# Editing a helical minibinder against a Gimesia protein

The starting design is a 68-residue minibinder that lays its first two helices across the strands and loops of its target. That target is a carboxypeptidase regulatory-like domain-containing protein from Gimesia, possibly just one domain of it.

Target sequence: MIRSGLFIGLLSLVLSGCGTQLGDEPSRRVVQGTVIYEEAPITDGLIRFTPLGEQGGPASSAYIKNGTFIIDHKGGVPLGKHRVQVEAYRPVDKKVEDSPMDDGPSTEQYLPDEWNSASTLEIQIEAGQEPHKHEFNLKK

Starting design: QFTEEEEEVIDLIYQIREYFFRSGGPDEDSLYELRFRIRRIMRAHNIDDDDFDDYVEELIEEIAAAAQ

This is the structural model for those sequences.
């Protein structure tokens, strides 16, 4: 009687753990929110969260579309304090026809450096089941 | 094979690609803009890895070919 032994083929699904690190993986939280610059939503931009804690970890980034963003891949942003950097893009003027730099990009980054390369903006990501929601109100 | 920083850049490339393809696919200007933004992101992540740089160029070319 060998039919019962062949049902062990269903055990191959028990190896689902092979692709996943179980147990004490670093906790993460989905982060979403809005980004406003000078009272207007950033329609086209990038936001980046860089861990500041001793544990470190990778930066988490998302595209900003119509003033909103979400970071949910890999379960979101690692818990802890992060430095926040924001870039925003707008179309360049309808080109200067005499410009020899006609092959430059079609958009330009327009936020002051204090929101990106010189940013001191920080956020604390705490544990929780619901997405961490935040409104970034940038000025200058 | 790639570092965690490099994997974040790859995910972001796919996010930006979806934005650019909404209007019926990329044209030459939008592909140039994609390259520009990716280079800025790699610099901001301190990625100095020639193998990854080659991979990104191949990925961008595959994106362009798929859009036709």
């Amino acid at each position: 009687m060998i039919r019962s032994g062949l049902f062990i083929g269903l055990l191959s699904l028990v190896l689902s753990g092979c692709g996943t690190q179980l147990g004490d993986e670093p906790s993460r939280r989905v982060v979403q929110g809005t980004v406003i610059y000078e009272e207007a939503p950033i329609t086209d931009g990038l936001i980046r969260f860089t861990p500041l804690g001793e544990q470190g970890g990778p930066a988490s980034s998302a595209y900003i579309k119509n003033g909103t963003f979400i970071i949910d891949h890999k379960g979101g942003v690692p818990l802890g304090k992060h430095r926040v950097q924001v870039e925003a893009y707008r179309p360049v003027d309808k080109k200067v026809e005499d410009s020899p730099m006609d092959d430059g990009p079609s958009t330009e980054q327009y936020l002051p450096d204090e929101w990106n390369s010189a940013s001191t903006l920080e956020i604390q990501i705490e544990a929780g089941q619901e997405p961490h929601k935040h409104e970034f109100n940038l000025k200058k | 094979q790639f570092t965690e920083e490099e994997e974040e850049v790859i995910d972001l490339i796919y996010q930006i690609r979806e934005y650019f393809f909404r209007s019926g696919g990329p044209d030459e200007d939008s592909l140039y803009e994609l390259r520009f933004r990716i280079r800025r992101i790699m610099r901001a992540h301190n990625i100095d890895d020639d193998d990854f740089d080659d991979y990104v160029e191949e990925l961008i070319e595959e994106i362009a070919a798929a859009a036709q």

In helix 1, the binder's Glu7 and Glu8 form salt bridges with target Lys74, while Leu12 rests on target Leu46, Ser61 and Ala62. In helix 2, Arg37 and Arg40 pair with target Asp44 and Glu87, respectively.

Each round edits the parent, the best design so far. All structures and effects on binding are computed, not measured, and reflect how a structure prediction model judges the interface.

## Round 1: position 36

Problem: What happens on changing the binder's phenylalanine 36 to tryptophan?

Solution: The variant ranks worse, and the parent stays. Phe36, in helix 2, lies against target Pro105, a favorable pairing of an aromatic face with a proline ring. The larger tryptophan may fit less well, but the variant cannot be placed reliably enough to tell.

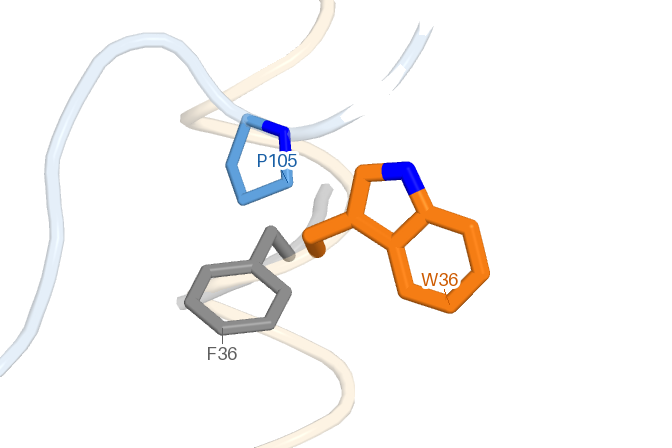
Phenylalanine 36 to tryptophan near target Pro105, overlaid on the parent's pose, with the old side chain gray, the new one orange and target residues blue. In every panel, a dashed line is a polar contact in that particular model; the text counts only contacts that most of the models share.

## Round 2: positions 22 and 32

Problem: What comes of changing arginine 22 to tyrosine and tyrosine 32 to asparagine?

Solution: This design is predicted to bind better and becomes the parent. Arg22, in a binder loop, sits near the similarly positive target Lys65. Tyr32, in helix 2, lies along target Asp103 to Pro105 and hydrogen-bonds to the Asp103 backbone. Neither replacement keeps a consistent contact. Relief of repulsion may outweigh the lost packing, although neither edit is tested alone.

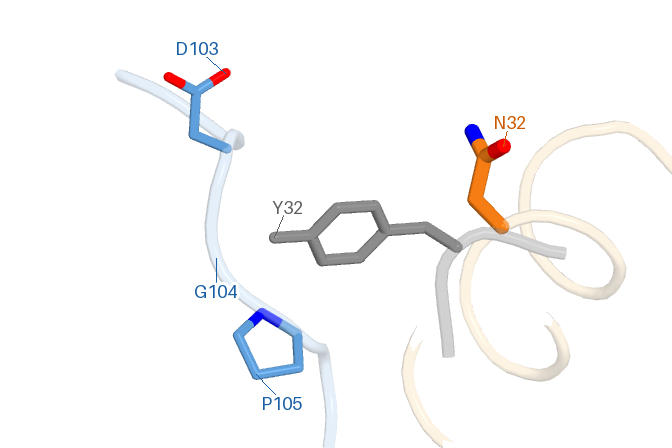
Tyrosine 32 to asparagine, beside target Asp103, Gly104 and Pro105.

## Round 3: positions 11 and 40

Problem: How does the design respond to aspartate 11 to tyrosine with arginine 40 to threonine?

Solution: It ranks about the same, so neither edit is kept. In helix 1, Tyr11 leans on target His73 just as aspartate does. In helix 2, the short Thr40 loses arginine's contact with target Tyr89, while binder Glu8 gains a hydrogen bond to the backbone of target Ser61. Gains and losses may cancel.

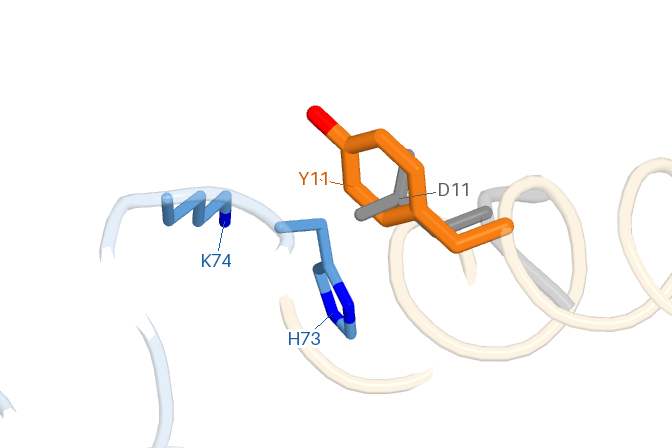
Aspartate 11 to tyrosine, with target His73 and Lys74.

## Round 4: position 45

Problem: What is the effect of histidine 45 to asparagine?

Solution: The modelled interface deteriorates sharply, and the edit is dropped. His45, in helix 2, rests against target Arg48. Asparagine is smaller and lacks a ring, so it may supply too little contact in this parent. The variant's placement is too uncertain to confirm that.

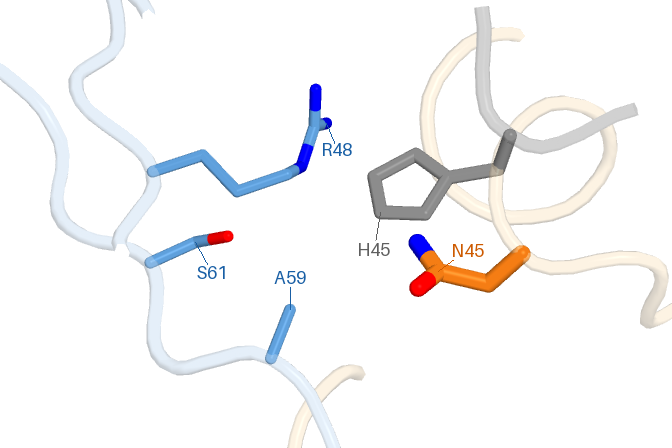
Histidine 45 to asparagine, near target Arg48, Ala59 and Ser61.

## Round 5: position 37

Problem: What follows from changing arginine 37 to glutamate?

Solution: The variant is predicted to bind far worse, and the parent stands. From helix 2, Arg37 forms a salt bridge with target Asp44, lies against Tyr89 and hydrogen-bonds to Thr107. No dependable arrangement emerges with glutamate. Reversing the charge probably turns attraction to Asp44 into repulsion.

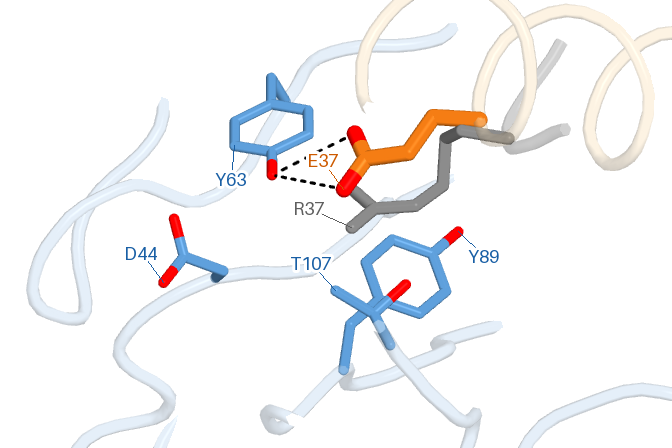
Arginine 37 to glutamate, among target Asp44, Tyr63, Tyr89 and Thr107.

## Round 6: position 11

Problem: How does aspartate 11 to histidine fare?

Solution: It is superior by the score and is carried forward. His11 keeps the contact with target His73 and adds a hydrogen bond to it. Elsewhere, binder Glu8 settles against His73, and binder Arg40 gains a hydrogen bond to target Tyr89. Histidine may suit this spot because its compact ring can both pack and donate or accept a hydrogen bond.

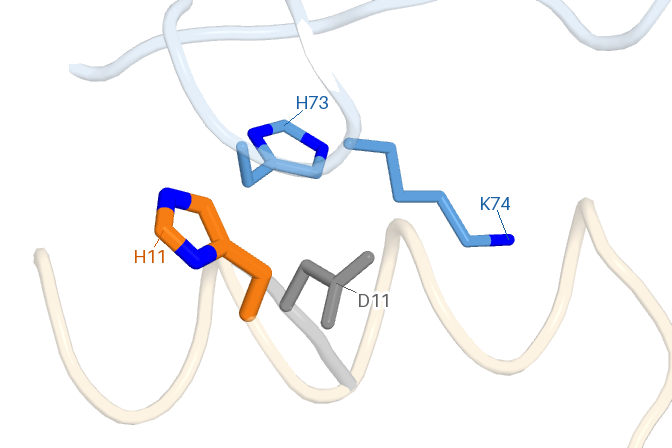
Aspartate 11 to histidine, with target His73 and Lys74.

## Round 7: positions 4, 28, 41 and 45

Problem: What results from combining glutamate 4 to aspartate, glutamate 28 to arginine, isoleucine 41 to valine and histidine 45 to asparagine?

Solution: The combination ranks better and becomes the parent. In helix 1, Asp4 preserves the contact with target Pro58. In helix 2, Arg28 grazes target Met101 and Asp102, where glutamate makes no lasting contact. Val41 trades isoleucine's packing against target Leu46 for light contact with Leu46, Arg48 and Ser61. Asn45 only brushes target Arg48 and Ala59, giving up histidine's packing on Ala59 and hydrogen bond to Ser61.

These contacts do not explain the gain, though a positive charge near Asp102 might help. Asn45 alone ranks far worse in round 4, so its effect appears to depend on the surrounding sequence.

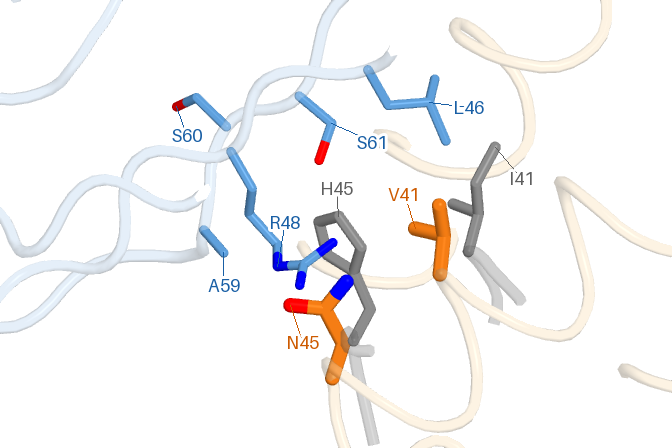
Histidine 45 to asparagine and isoleucine 41 to valine, facing target Leu46, Arg48, Ala59, Ser60 and Ser61.

## Round 8: position 29

Problem: What does aspartate 29 to glutamine do?

Solution: Predicted binding is essentially unchanged, and the parent stays. Asp29, in helix 2, sits near another negative charge, target Asp102. Neutral glutamine removes that pairing and touches target Ser106. The lack of benefit suggests that repulsion at this spot costs little.

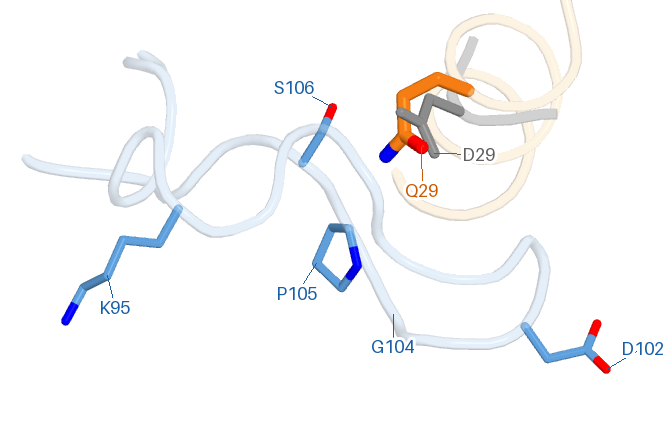
Aspartate 29 to glutamine, near target Lys95, Asp102, Gly104, Pro105 and Ser106.

## Round 9: position 11

Problem: How does histidine 11 to lysine compare with the parent?

Solution: It is inferior by the score, so His11 remains. Both side chains rest against target His73, and histidine's hydrogen bond is not seen in this parent, so the contacts do not account for the difference. Flexible lysine may fit less snugly, or its charge may be unwelcome near target Lys74.

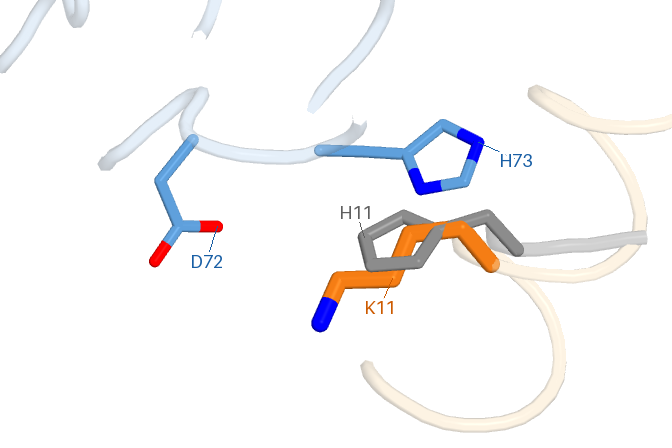
Histidine 11 to lysine, beside target Asp72 and His73.

## Round 10: position 7

Problem: What happens with glutamate 7 to alanine?

Solution: The modelled interface deteriorates, and the edit is discarded. Glu7, in helix 1, lies against target Lys74 and forms a salt bridge with it, while alanine does neither. Binder Glu8 gains contact with target Ala59, and binder Asn32 hydrogen-bonds to the backbone of target Asp103, but these apparently cannot replace the charge pair.

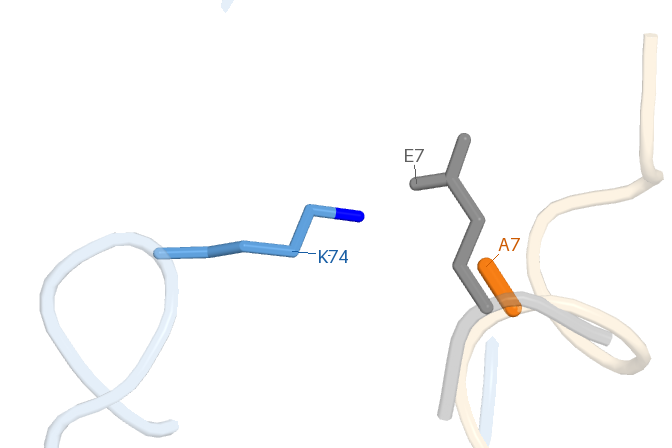
Glutamate 7 to alanine, opposite target Lys74.

## Round 11: position 44

Problem: What comes of changing alanine 44 to phenylalanine?

Solution: The modelled interface improves, making this the new parent. Ala44, in helix 2, scarcely reaches target Arg48. Phenylalanine spreads over target Leu46, Ile47, Arg48, Gln85 and Glu87, all in strands. The ring probably helps by covering nonpolar surface, which includes the carbon stems of polar side chains.

Other contacts shift too. Binder Glu8 gains contact with target Ser60 and a hydrogen bond to the Ser61 backbone, and binder Arg37 bonds to target Tyr63. Binder Glu5 leaves target Pro58, and binder Glu33 loses its hydrogen bonds to target Thr107.

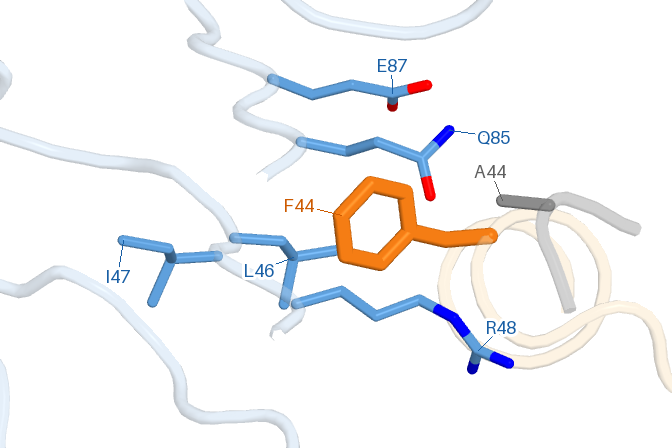
Alanine 44 to phenylalanine, with the old binder overlaid on the new pose beside target Leu46, Ile47, Arg48, Gln85 and Glu87.

## Round 12: positions 28, 37, 43 and 44

Problem: What is the joint effect of arginine 28 to valine, arginine 37 to asparagine, arginine 43 to proline and phenylalanine 44 to leucine?

Solution: The variant ranks far worse, and none of these helix 2 edits is kept. In the parent, Arg28 has no stable partner, but Arg37 and Arg43 form salt bridges with target Asp44 and Glu87, and Phe44 covers the strands. The edits remove those charges and the ring, and proline tends to disrupt a helix. With no trustworthy model of the complex, the loss cannot be pinned on any single edit.

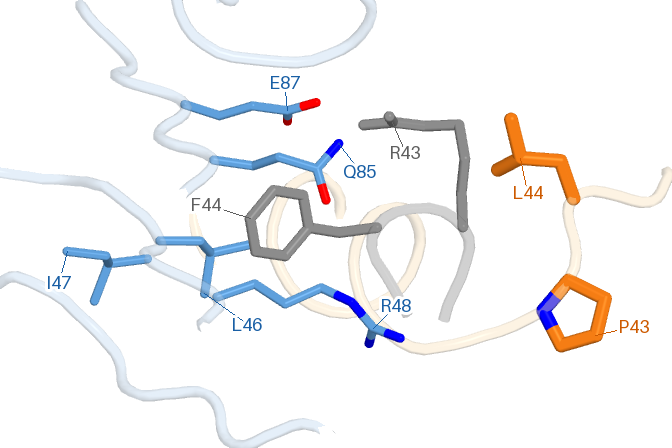
Phenylalanine 44 to leucine and arginine 43 to proline, overlaid on the parent's pose near target Leu46, Ile47, Arg48, Gln85 and Glu87.

## Round 13: position 40

Problem: How does arginine 40 to glutamine fare?

Solution: It is predicted to bind far worse, so Arg40 stays. Glutamine still meets target Tyr89 but loses the hydrogen bond to Thr107. Helix 1 also changes: Glu8 stops packing against target Ser60 and His73, and His11 loses its hydrogen bond to His73. Arginine's reach may help seat this parent. Thr40 is tolerated alongside Tyr11 in round 3, however, so the need may depend on context.

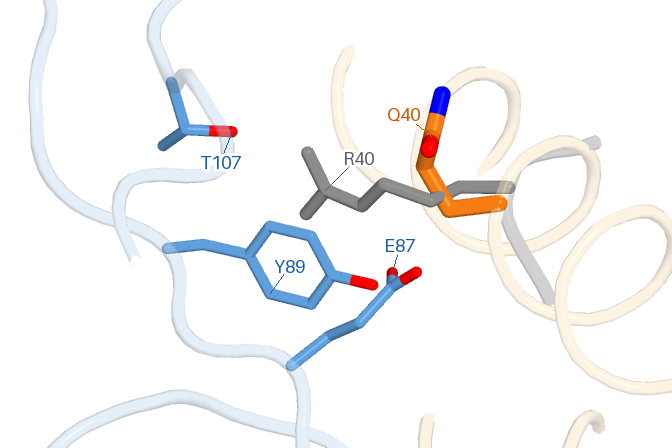
Arginine 40 to glutamine, with target Glu87, Tyr89 and Thr107.

## Round 14: position 5

Problem: What follows from glutamate 5 to aspartate?

Solution: The two designs are about level by the score, and the parent is retained. Glu5, in helix 1, has no persistent contact, whereas Asp5 forms a salt bridge with target Arg48. Binder Glu8 also gains one with target Lys74. These pairs may barely repay the cost of drawing charged groups away from water.

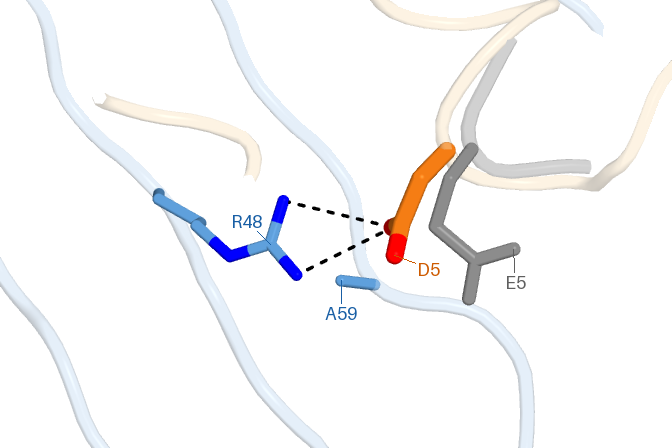
Glutamate 5 to aspartate, near target Arg48 and Ala59.

## Round 15: position 16

Problem: What does isoleucine 16 to leucine do?

Solution: The modelled interface rates about the same, and Ile16 stays. Either side chain offers target Tyr63 a similar nonpolar surface from helix 1. Tyr63 gains contact with binder Val41 and a hydrogen bond to the backbone of binder Leu12. Meanwhile, binder Glu8 and His11 lose hydrogen bonds to target His73, and binder Gln15 loses its bond to the Tyr63 backbone. The exchange appears roughly even.

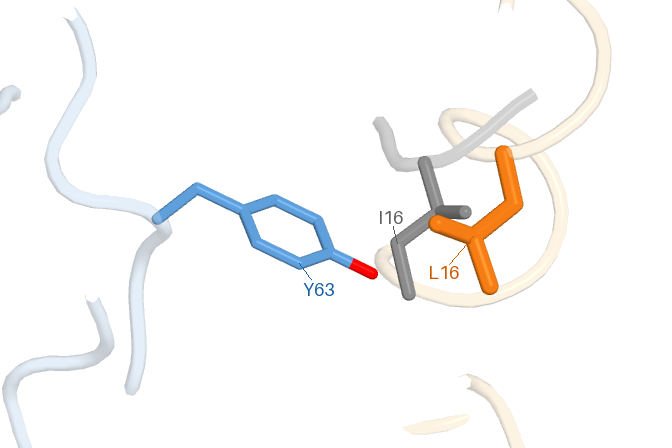
Isoleucine 16 to leucine, against target Tyr63.

## Round 16: positions 14 and 27

Problem: How does the design respond to tyrosine 14 to glycine with aspartate 27 to serine?

Solution: It ranks about the same, and neither edit is adopted. Position 14 in helix 1 and position 27 in a loop make no sustained target contact before or after, which probably explains the result. Glycine generally destabilizes helices, but no penalty is evident here.

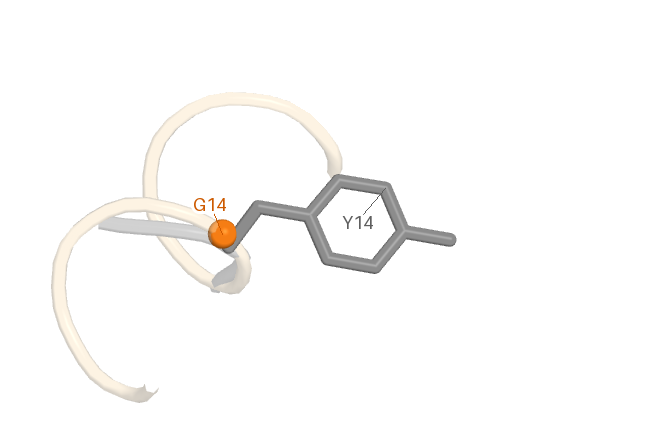
Tyrosine 14 to glycine, with no target residue near enough to draw.

## The resulting design

The best design is the one from round 11, which ranks far better than the start and has a confidently predicted interface. It carries Asp4, His11, Tyr22, Arg28, Asn32, Val41, Phe44 and Asn45.

Final design: QFTDEEEEVIHLIYQIREYFFYSGGPDRDSLNELRFRIRRVMRFNNIDDDDFDDYVEELIEEIAAAAQ

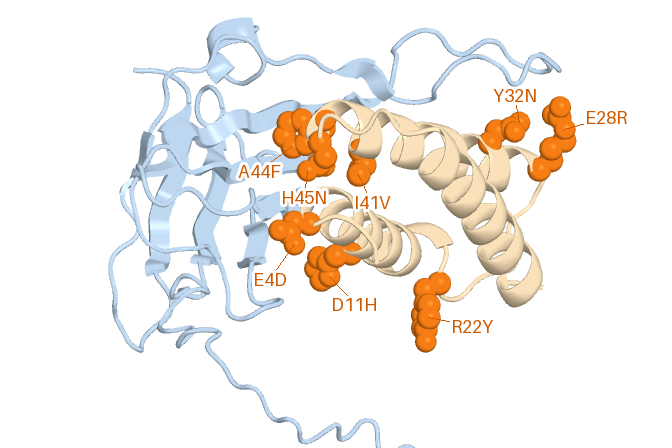
The final complex, with the target pale blue, the binder pale orange and side chains that differ from the start as orange spheres.

## What this target wants from a binder

On binder helix 1, the predictions favor glutamate at position 7 to pair with target Lys74, and histidine at 11 against target His73. Binder Glu8 adds hydrogen bonds to His73 and the backbone of target Ser61, while Leu12 covers target Ser61 and Ala62. The binder's Gln15, Ile16, Tyr19 and Phe20 gather around target Tyr63, and leucine serves about as well at 16.

On helix 2, they favor phenylalanine at 36 against target Pro105, and another at 44 over the strands around target Leu46 and Arg48. Arginine is preferred at 37, facing target Asp44, and at 40, reaching target Tyr89 and Thr107. Binder Arg43 pairs with target Glu87 but is never tested alone. Binder Asn45 ends up hydrogen-bonded to target Arg48 and Ser61, although it fares poorly as a lone edit to an earlier parent.

The predictions disfavor alanine at 7, lysine at 11, tryptophan at 36, glutamate at 37 and glutamine at 40. Proline within helix 2 and a positive charge near target Lys65 are probably also best avoided, though both are tested only alongside other edits. An extra salt bridge does not by itself guarantee better predicted binding.